Replacements in a nanobody modelled against a Sphingomonas nuclease

The target was a nuclease from Sphingomonas, or possibly one domain of it: MKACAAIVAGLLASPVLAQDAAPKKLDPLAVQVVHNFGKCVAKRTPSAVEKVLGLDIRTAAYNEALRRVTTGHGYCLTSGALRAGGVLLAGALAEGALMADEGRGLAGKLAWHEGAAPIAARGELEAMGMCIVRKAPEATVALLKTEPTTEQETEALRSVTPFLGECTAKGTQVRINRPGLRAQIALAAYRITHTPASGS

The starting nanobody, numbered sequentially along its chain, was: QVQLQESGGGLVQAGGSLRLSCAASGSTFNILEMGWYRQAPGKEREFVAAITRGGSTRYADSVKGRFTISRDNAKNTVYLQMNSLKPEDTAVYYCAVLIEDDYITQYWGQGTQVTVSS

This is the structural model for those sequences.
């Protein structure tokens, strides 16, 4: 029953990647629970992560597969019910997959090199995330090694934020909470490492 | 919403100095980090420097030792002292808010032109 008004489109302001009112303040415990859930699923059932993250995020099949991960892995909840939104959950699954071997060699796989096949972004947030990961592979890995909601995470995010400004379209304003940015970076890193190169 | 006003750009000879400033107004949140980016013609926008409310600074390698960022928290104003300027520093310089409370942001000013002649 919340008729948050569909804001009448396309009028006056520069485009904004996240223009709704700030989301409800995220409980640090909820962020920790979804992070640990993603690690647990990736460790115990890596094929489930590959199946859901291999789907196009724009499709109903993706949303259904993501829901099935949450209902099929209750043993991965550390406390309470999982109440994270889809992006945070998907990001946690991606992060769990990327860090399964503690991120060994990951920065090298993320680094831009001449001749790398381009990956078509499926939206502006994914384009931003892939740009960040390519420009800052070491900072990306350092971020993913931190525990969420800690001072170490905050410091690692500050090493990433210079690249966020380099990776947004001219005239675009960005506003994203810290768990959301981490999720976007993890999903982008996953896309980069799990998209077949031309000829492979 | 947040309004950023840059000033201090202009034309200067190589080896010279300029001081940029940028005042932020209209924010209802604590501005925890502000900084500068630049974009030269035909090039991508690049990070220059940032400073936190507590005074912690970061610089791009290309400007370390030549540029100094500082901040007046009471005025929500950030300054960029640019010394030993090179023709390669020629760009439009943009002020930005990078962190507001729990949000990572990119609010931009209109930019100020810096031109360094040889």
């Amino acid at each position: 029953m919340k008729a948050c008004a569909a804001i009448v489109a396309g009028l006056l302001a520069s485009p904004v990647l996240a223009q709704d009112a700030a989301p409800k303040k995220l409980d640090p415990l909820a962020v920790q629970v979804v992070h640990n859930f993603g690690k647990c699923v990736a460790k115990r059932t890596p094929s489930a992560v590959e199946k859901v993250l291999g789907l196009d995020i724009r499709t109903a099949a993706y949303n259904e597969a993501l829901r099935r991960v949450t209902t099929g892995h209750g043993y991965c909840l550390t406390s309470g019910a999982l109440r994270a939104g889809g992006v945070l959950l998907a990001g946690a699954l991606a992060e769990g997959a990327l860090m399964a071997d503690e991120g060994r060699g990951l920065a090298g796989k993320l680094a831009w090199h001449e001749g790398a096949a381009p990956i078509a972004a499926r939206g502006e947030l994914e384009a931003m995330g892939m740009c960040i990961v390519r420009k800052a592979p070491e900072a990306t890995v350092a971020l993913l090694k931190t525990e969420p909601t800690t001072e170490q995470e905050t410091e690692a995010l500050r090493s990433v934020t210079p690249f966020l400004g380099e990776c947004t379209a001219k005239g675009t304003q960005v506003r994203i909470n810290r768990p959301g940015l981490r999720a976007q970076i993890a999903l982008a890193a996953y896309r980069i490492t799990h998209t077949p190169a031309s000829g492979s | 919403q947040v309004q950023l006003q840059e000033s201090g750009g202009g034309l200067v000879q190589a080896g010279g100095s300029l001081r940029l400033s940028c005042a932020a107004s209209g924010s209802t949140f604590n501005i925890l980090e502000m900084g500068w980016y630049r974009q030269a013609p035909g090039k991508e926008r690049e990070f220059v420097a940032a400073i936190t409310r507590g005074g912690s600074t970061r610089y791009a390698d290309s400007v370390k030792g030549r540029f100094t960022i500082s901040r007046d928290n009471a005025k929500n104003t950030v300054y960029l002292q640019m010394n030993s300027l090179k023709p390669e520093d020629t760009a439009v310089y943009y002020c930005a808010v990078l962190i507001e409370d729990d949000y990572i942001t990119q609010y931009w000013g209109q930019g100020t032109q810096v031109t360094v002649s040889s």

All structures and changes in binding described here were predicted, and none was measured.

The first mutant, F29E/L98T, was predicted to bind more weakly than the starting design. F29 in CDR1 had rested against target R175, and L98 in CDR3 had grazed target T161. With both hydrophobic side chains made polar, the nanobody could not be placed reliably on the target, so no new contacts could be read. The starting sequence remained the working design.

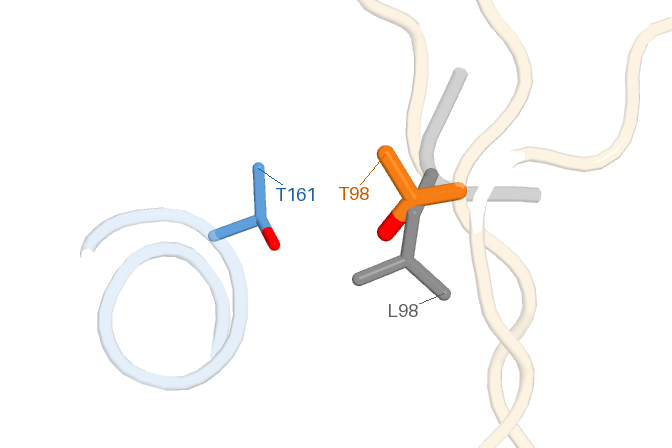
L98T beside target T161, with the old side chain in gray, the new one in orange and target residues in blue. Each close-up shows one of several predicted models, with close polar atoms joined by dashes; the description keeps to bonds found in a majority of the models.

T57P/R58L, in CDR2, was predicted to strengthen binding and became the working design. Binder R58 had hydrogen-bonded to target T161 and the R158 backbone, but had also placed its positive charge near that arginine's. L58 simply lay against target P162, and P57 brushed R158. Binder S56 gained a backbone hydrogen bond to R158, while D101 lost one to target R178. Relief of charge repulsion was a plausible explanation, although proline's stiffening of the loop could also have contributed.

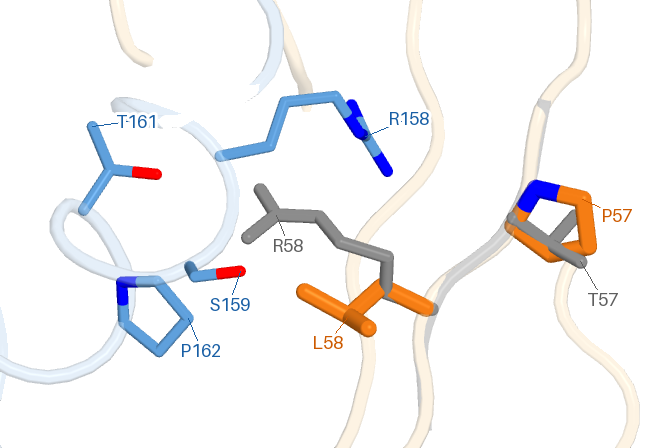
T57P and R58L with target R158, S159, T161 and P162.

N30S/T105Q left predicted affinity about the same and was not kept. Position 30 in CDR1 had no persistent target contact with either residue. In CDR3, T105 had only skimmed target V174 and R175, whereas the longer glutamine lay against R175 and hydrogen-bonded to it. That added contact brought the pair no evident benefit.

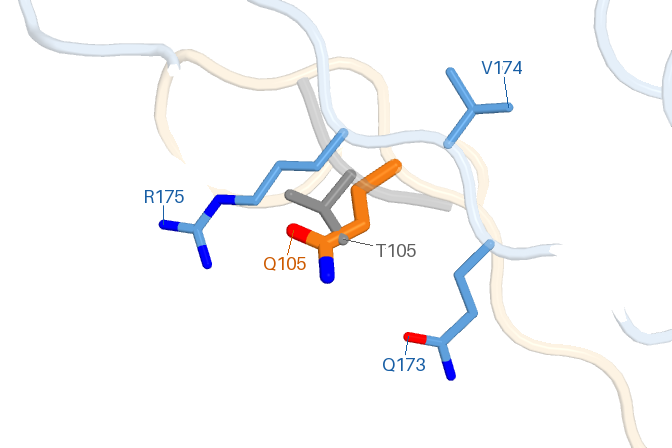
T105Q with target Q173, V174 and R175.

With E33S/L58Y, predicted affinity fell sharply, and the working design stood. E33 in CDR1 had hydrogen-bonded to target T161, which the shorter serine hardly reached. Y58 met target P162 as leucine had, but binder S56 lost its bond to R158. Either replacement might have loosened the hold on this target helix.

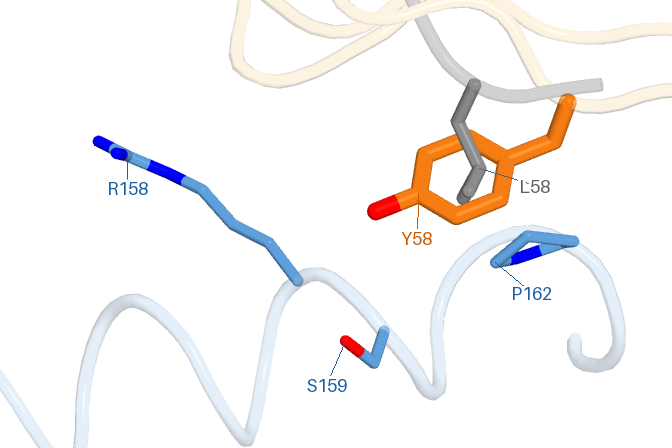
L58Y with target R158, S159 and P162.

L58M/L98F was strongly disfavored by the calculation and was discarded. M58 kept the contact with target P162 and added R158, while F98 only grazed target T161, against which leucine had been seated. The rigid ring may have fitted poorly, but these small contact changes did not explain so large a loss.

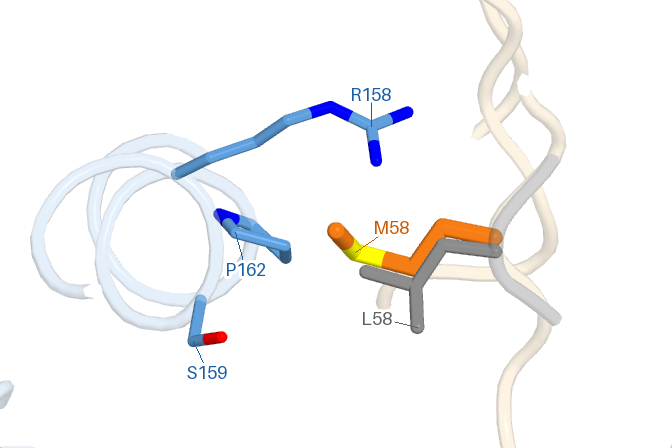
L58M with target R158, S159 and P162.

L98T/T105W was predicted to bind far more weakly and was also dropped. It shortened the CDR3 leucine lying on target T161 and put a bulky ring where threonine had skimmed target V174 and R175. No reliable bound structure emerged. This had now happened in both mutants carrying L98T, which cast suspicion on that replacement without isolating it.

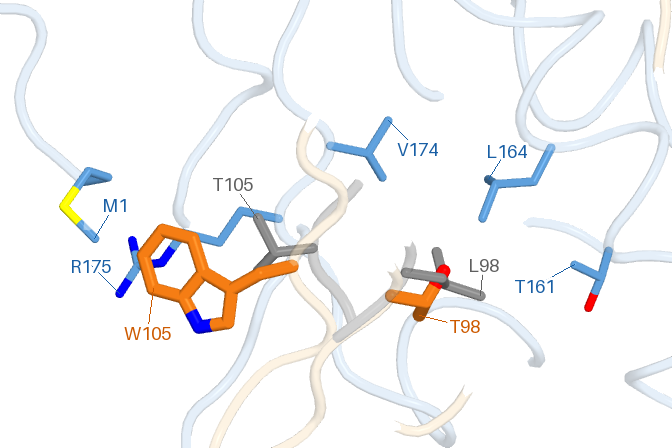
L98T and T105W with target T161, L164, V174 and R175.

Predicted affinity decreased steeply with T52D/E100W, leaving the working design unchanged. T52 in CDR2 had lain against target R158, but aspartate made no lasting contact despite its complementary charge. In CDR3, W100 spread over target T154, L157, R158 and R178, replacing the salt bridge from E100 to R178. The framework salt bridge from binder E44 to target K135 disappeared too. The tryptophan's broad contact apparently did not compensate for these losses.

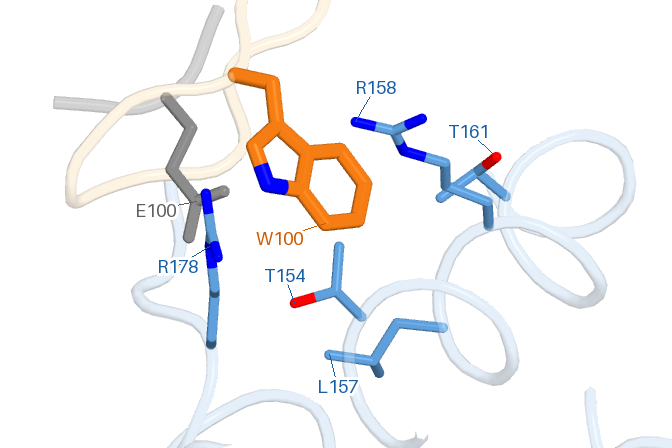
E100W with target T154, L157, R158, T161 and R178.

Predicted affinity rose with T52N/T105Q, and both replacements entered the working design. N52 lay against target R158 as threonine had, and Q105 made fuller contact with target R175. Since T105Q had made no difference alongside N30S, N52 or the combination may have mattered more. In the new model, binder E33 formed a salt bridge with R158, and S56 held that arginine through an additional hydrogen bond.

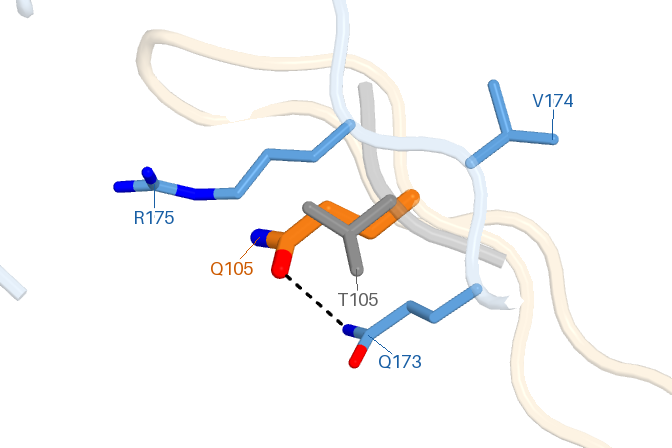
T105Q with target Q173, V174 and R175.

E33N/Y103F was predicted to weaken binding greatly and was set aside. Neutral N33 hydrogen-bonded to target T161 in place of the R158 salt bridge, and binder S56 lost its bonds to R158. In CDR3, F103 still lay along target R175, I176 and N177 but, lacking tyrosine's hydroxyl, no longer bonded to the backbone of target P23 and K24. Polar contacts were thus lost at two separate sites, and either loss could have been costly.

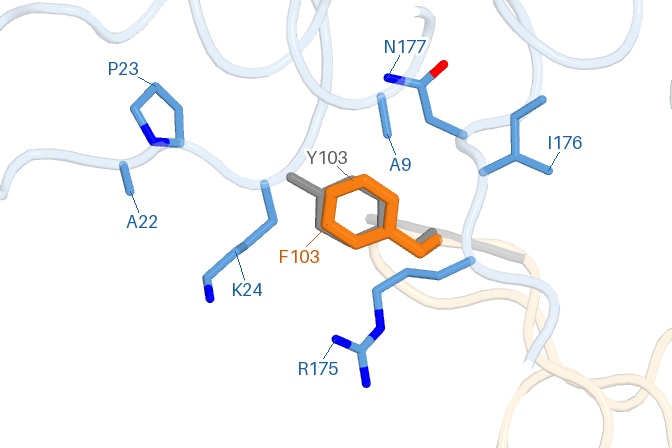
Y103F with target A22, P23, K24, R175, I176 and N177.

E33G/Q105S likewise produced a large fall in predicted affinity and was not adopted. Glycine removed the salt bridge to target R158, and the bonds from binder S56 vanished with it again. S105 was too short to do more than brush target V174 and R175. The repeated pattern suggested that E33 helped hold R158 where CDR2 could engage it.

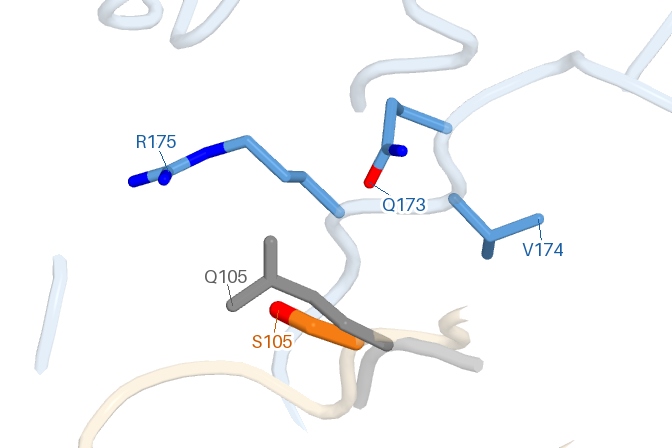
Q105S with target Q173, V174 and R175.

The calculation heavily disfavored L58Y/I104P, so the working design was retained. L58 had rested on target R158, while I104 in CDR3 had touched target R178 and shared a backbone-to-backbone hydrogen bond with target I176. The mutant gave no dependable bound structure. Proline lacks an amide hydrogen and restricts the backbone, so it may have broken that pairing, although Y58 had also appeared in an earlier disfavored mutant.

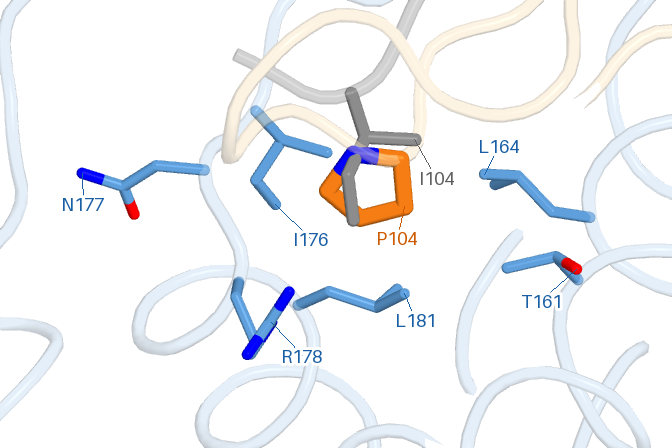
I104P with target I176, N177, R178 and L181.

D102G/I104L, in CDR3, was predicted to bind more tightly and became the working design. D102 had lain against target K24 and K25, whereas glycine only brushed K24 and N177. L104 preserved the backbone bond to target I176 but gave up the contact with R178. Meanwhile, binder D101 gained a salt bridge to K24, and E100 settled against R178. Glycine's flexibility may have let these neighboring acids adopt better positions.

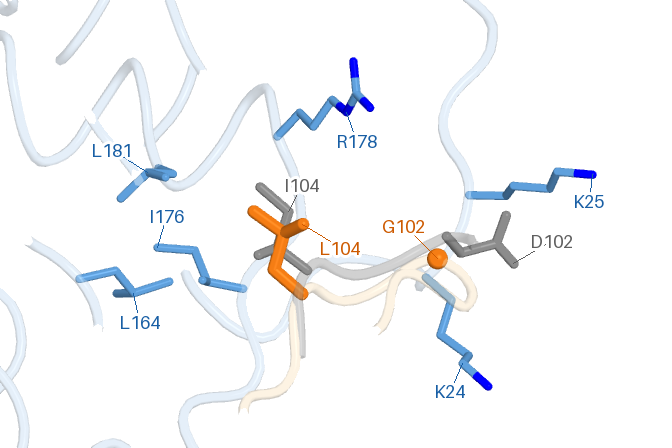
D102G and I104L with target K24, K25, I176 and R178.

Predicted affinity decreased with A50L/L58F, and neither CDR2 replacement was kept. A50 had grazed target R158 and L58 had rested on it, but both larger side chains lay on target P162 instead. R158 lost its salt bridge to binder E33, its contact with N52 and its bond to the S56 backbone. The added bulk seemed to disturb the residues gathered around this arginine.

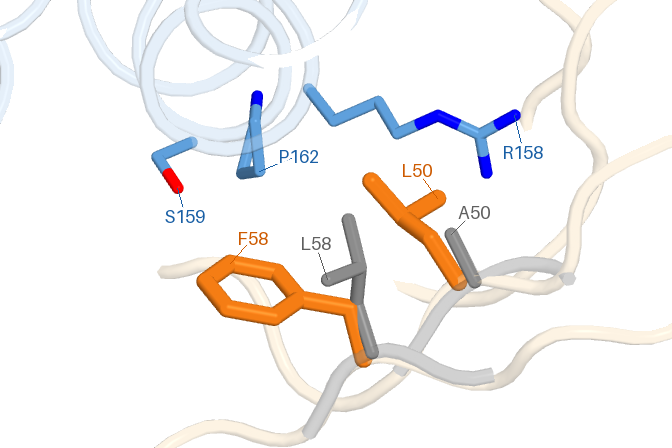
A50L and L58F with target R158, S159 and P162.

S56W/E100Q was predicted to weaken binding and was not carried forward. W56 kept the backbone hydrogen bond to target R158 but lost the one made by serine's side chain. Q100 still lay against target R178, with a neutral hydrogen bond replacing the salt bridge. Each replacement reduced the polar contact with an arginine, and their effects could not be separated.

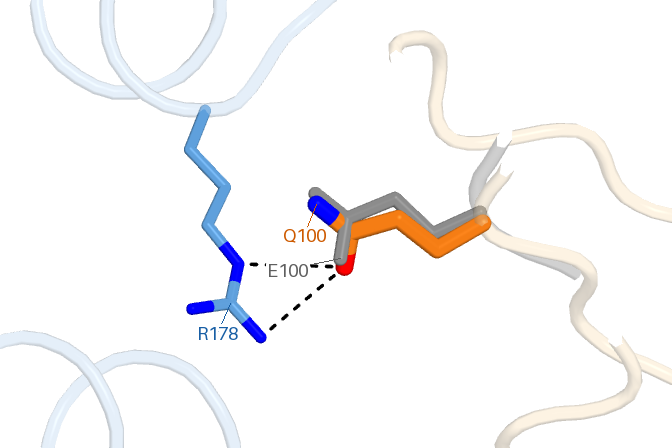
E100Q with target R178.

E33Q/L104W lowered predicted affinity by a wide margin and was dropped. W104 kept the backbone bond to target I176 and reached target L157, T161, L164, R178 and L181. However, Q33 turned to T161, binder S56 let go of target R158, and the salt bridge between binder E44 and target K135 was lost. Glutamine nearly matches glutamate in shape, which pointed to the missing charge, but the tryptophan could also have shifted the nanobody.

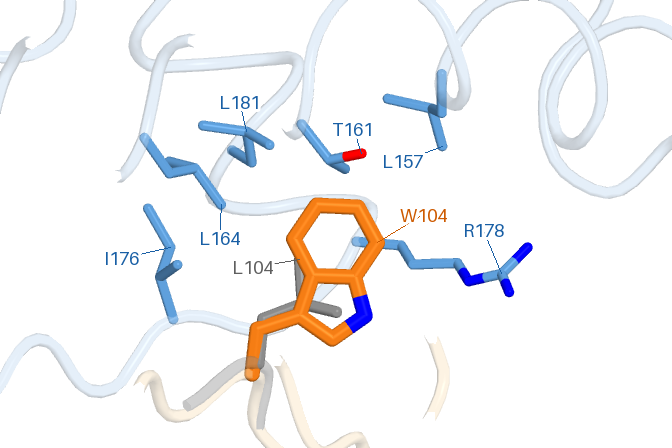
L104W with target L157, T161, L164, I176, R178 and L181.

L98I/D101S, in CDR3, was predicted to bind much more weakly, and the working design stayed as it was. I98 met target T161 as leucine had. S101 lost both the salt bridge and the backbone hydrogen bond that aspartate had made with target K24. That was the clearest visible cost, although isoleucine's different branching might also have affected the loop.

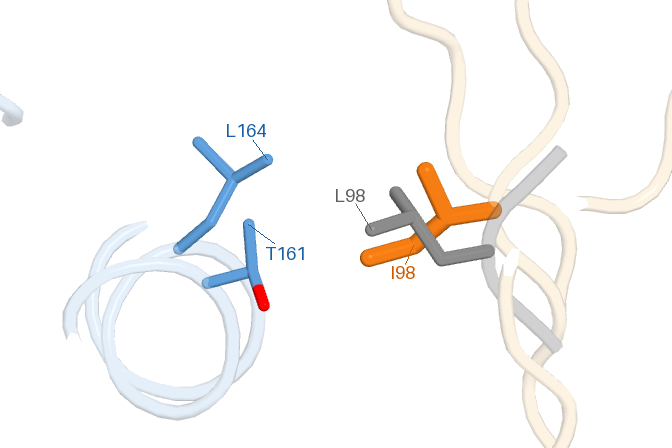
L98I with target T161 and L164.

Predicted affinity was essentially unchanged by L104I/Q106M, which was not adopted. I104 kept the backbone bond to target I176 and regained contact with R178. Further along CDR3, M106 lay against target L164 and G165, where glutamine had only grazed G165. Unless the two effects cancelled, isoleucine and leucine served similarly at 104, hinting that G102 had driven the earlier gain.

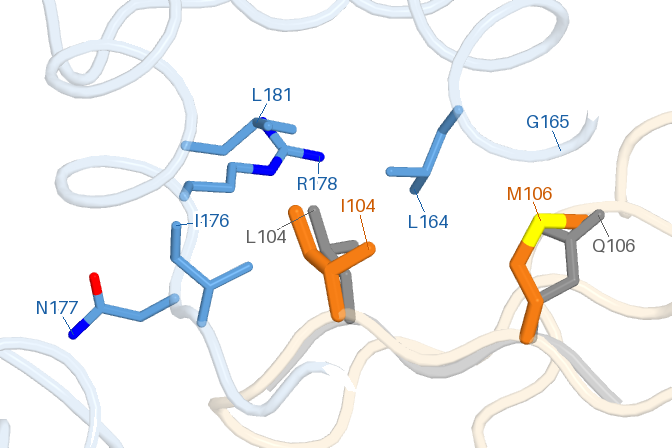
L104I and Q106M with target L164, G165, I176 and R178.

L32E/E33R, in CDR1, was disfavored by the calculation and was not kept. L32 had brushed target R178, and E32 only brushed target R158. R33 hydrogen-bonded to target T161 and lay against P162, but the salt bridge to R158 was gone, along with that arginine's contacts to binder N52 and S56. The predicted loss was smaller than in the mutants with neutral residues at 33, so charge alone did not account for the results there.

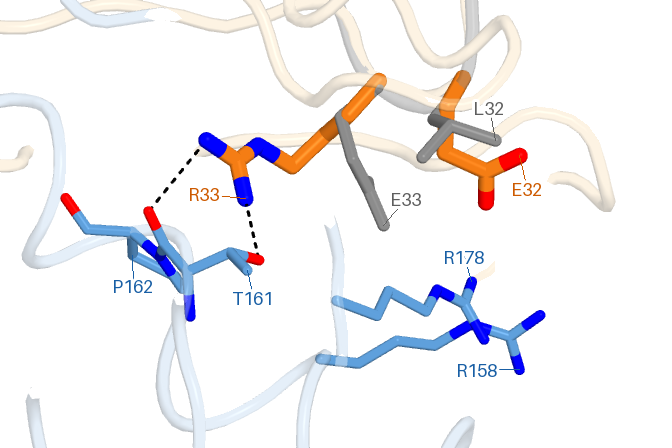
L32E and E33R with target R158, T161, P162 and R178.

The best design overall carried T52N/T57P/R58L/D102G/I104L/T105Q. It had a confidently modelled interface and was predicted to bind far more tightly than the starting nanobody.

Its sequence was: QVQLQESGGGLVQAGGSLRLSCAASGSTFNILEMGWYRQAPGKEREFVAAINRGGSPLYADSVKGRFTISRDNAKNTVYLQMNSLKPEDTAVYYCAVLIEDGYLQQYWGQGTQVTVSS

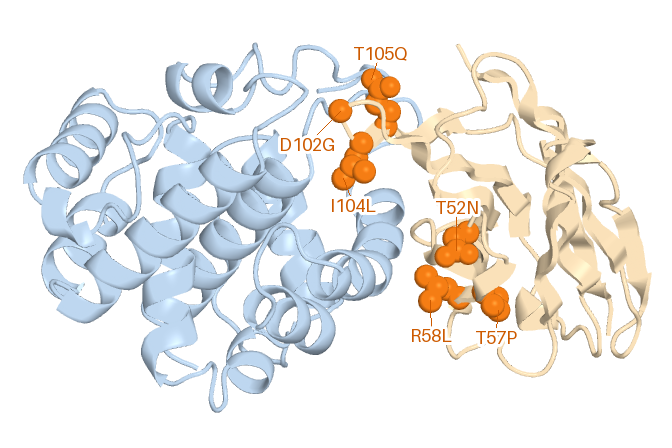
The final complex, with the target in pale blue, the nanobody in pale orange and side chains differing from the start as orange spheres.

The predictions favored a binder that met this target's basic residues with acids: E33 at target R158, E100 at R178, D101 at K24 and E44 at K135. Around R158, they favored small polar side chains at binder positions 52 and 56 and a neutral leucine at 58. In CDR3, the preferred arrangement had leucine at 98 against target T161, flexible glycine at 102, tyrosine at 103 bonding to the target backbone around A22 to K24, and leucine or isoleucine at 104 pairing through its backbone with target I176. Framework Y37, R45, F47 and W108 covered the target from P162 to K170 and were never varied.

Because replacements came in pairs, these preferences were inferences. The calculations disfavored every mutant that replaced E33, L98, E100 or D101, put an aromatic ring at 58 or proline at 104, or introduced tryptophan. They favored preserving the salt bridges and backbone pairing over adding bulk to cover more of the target.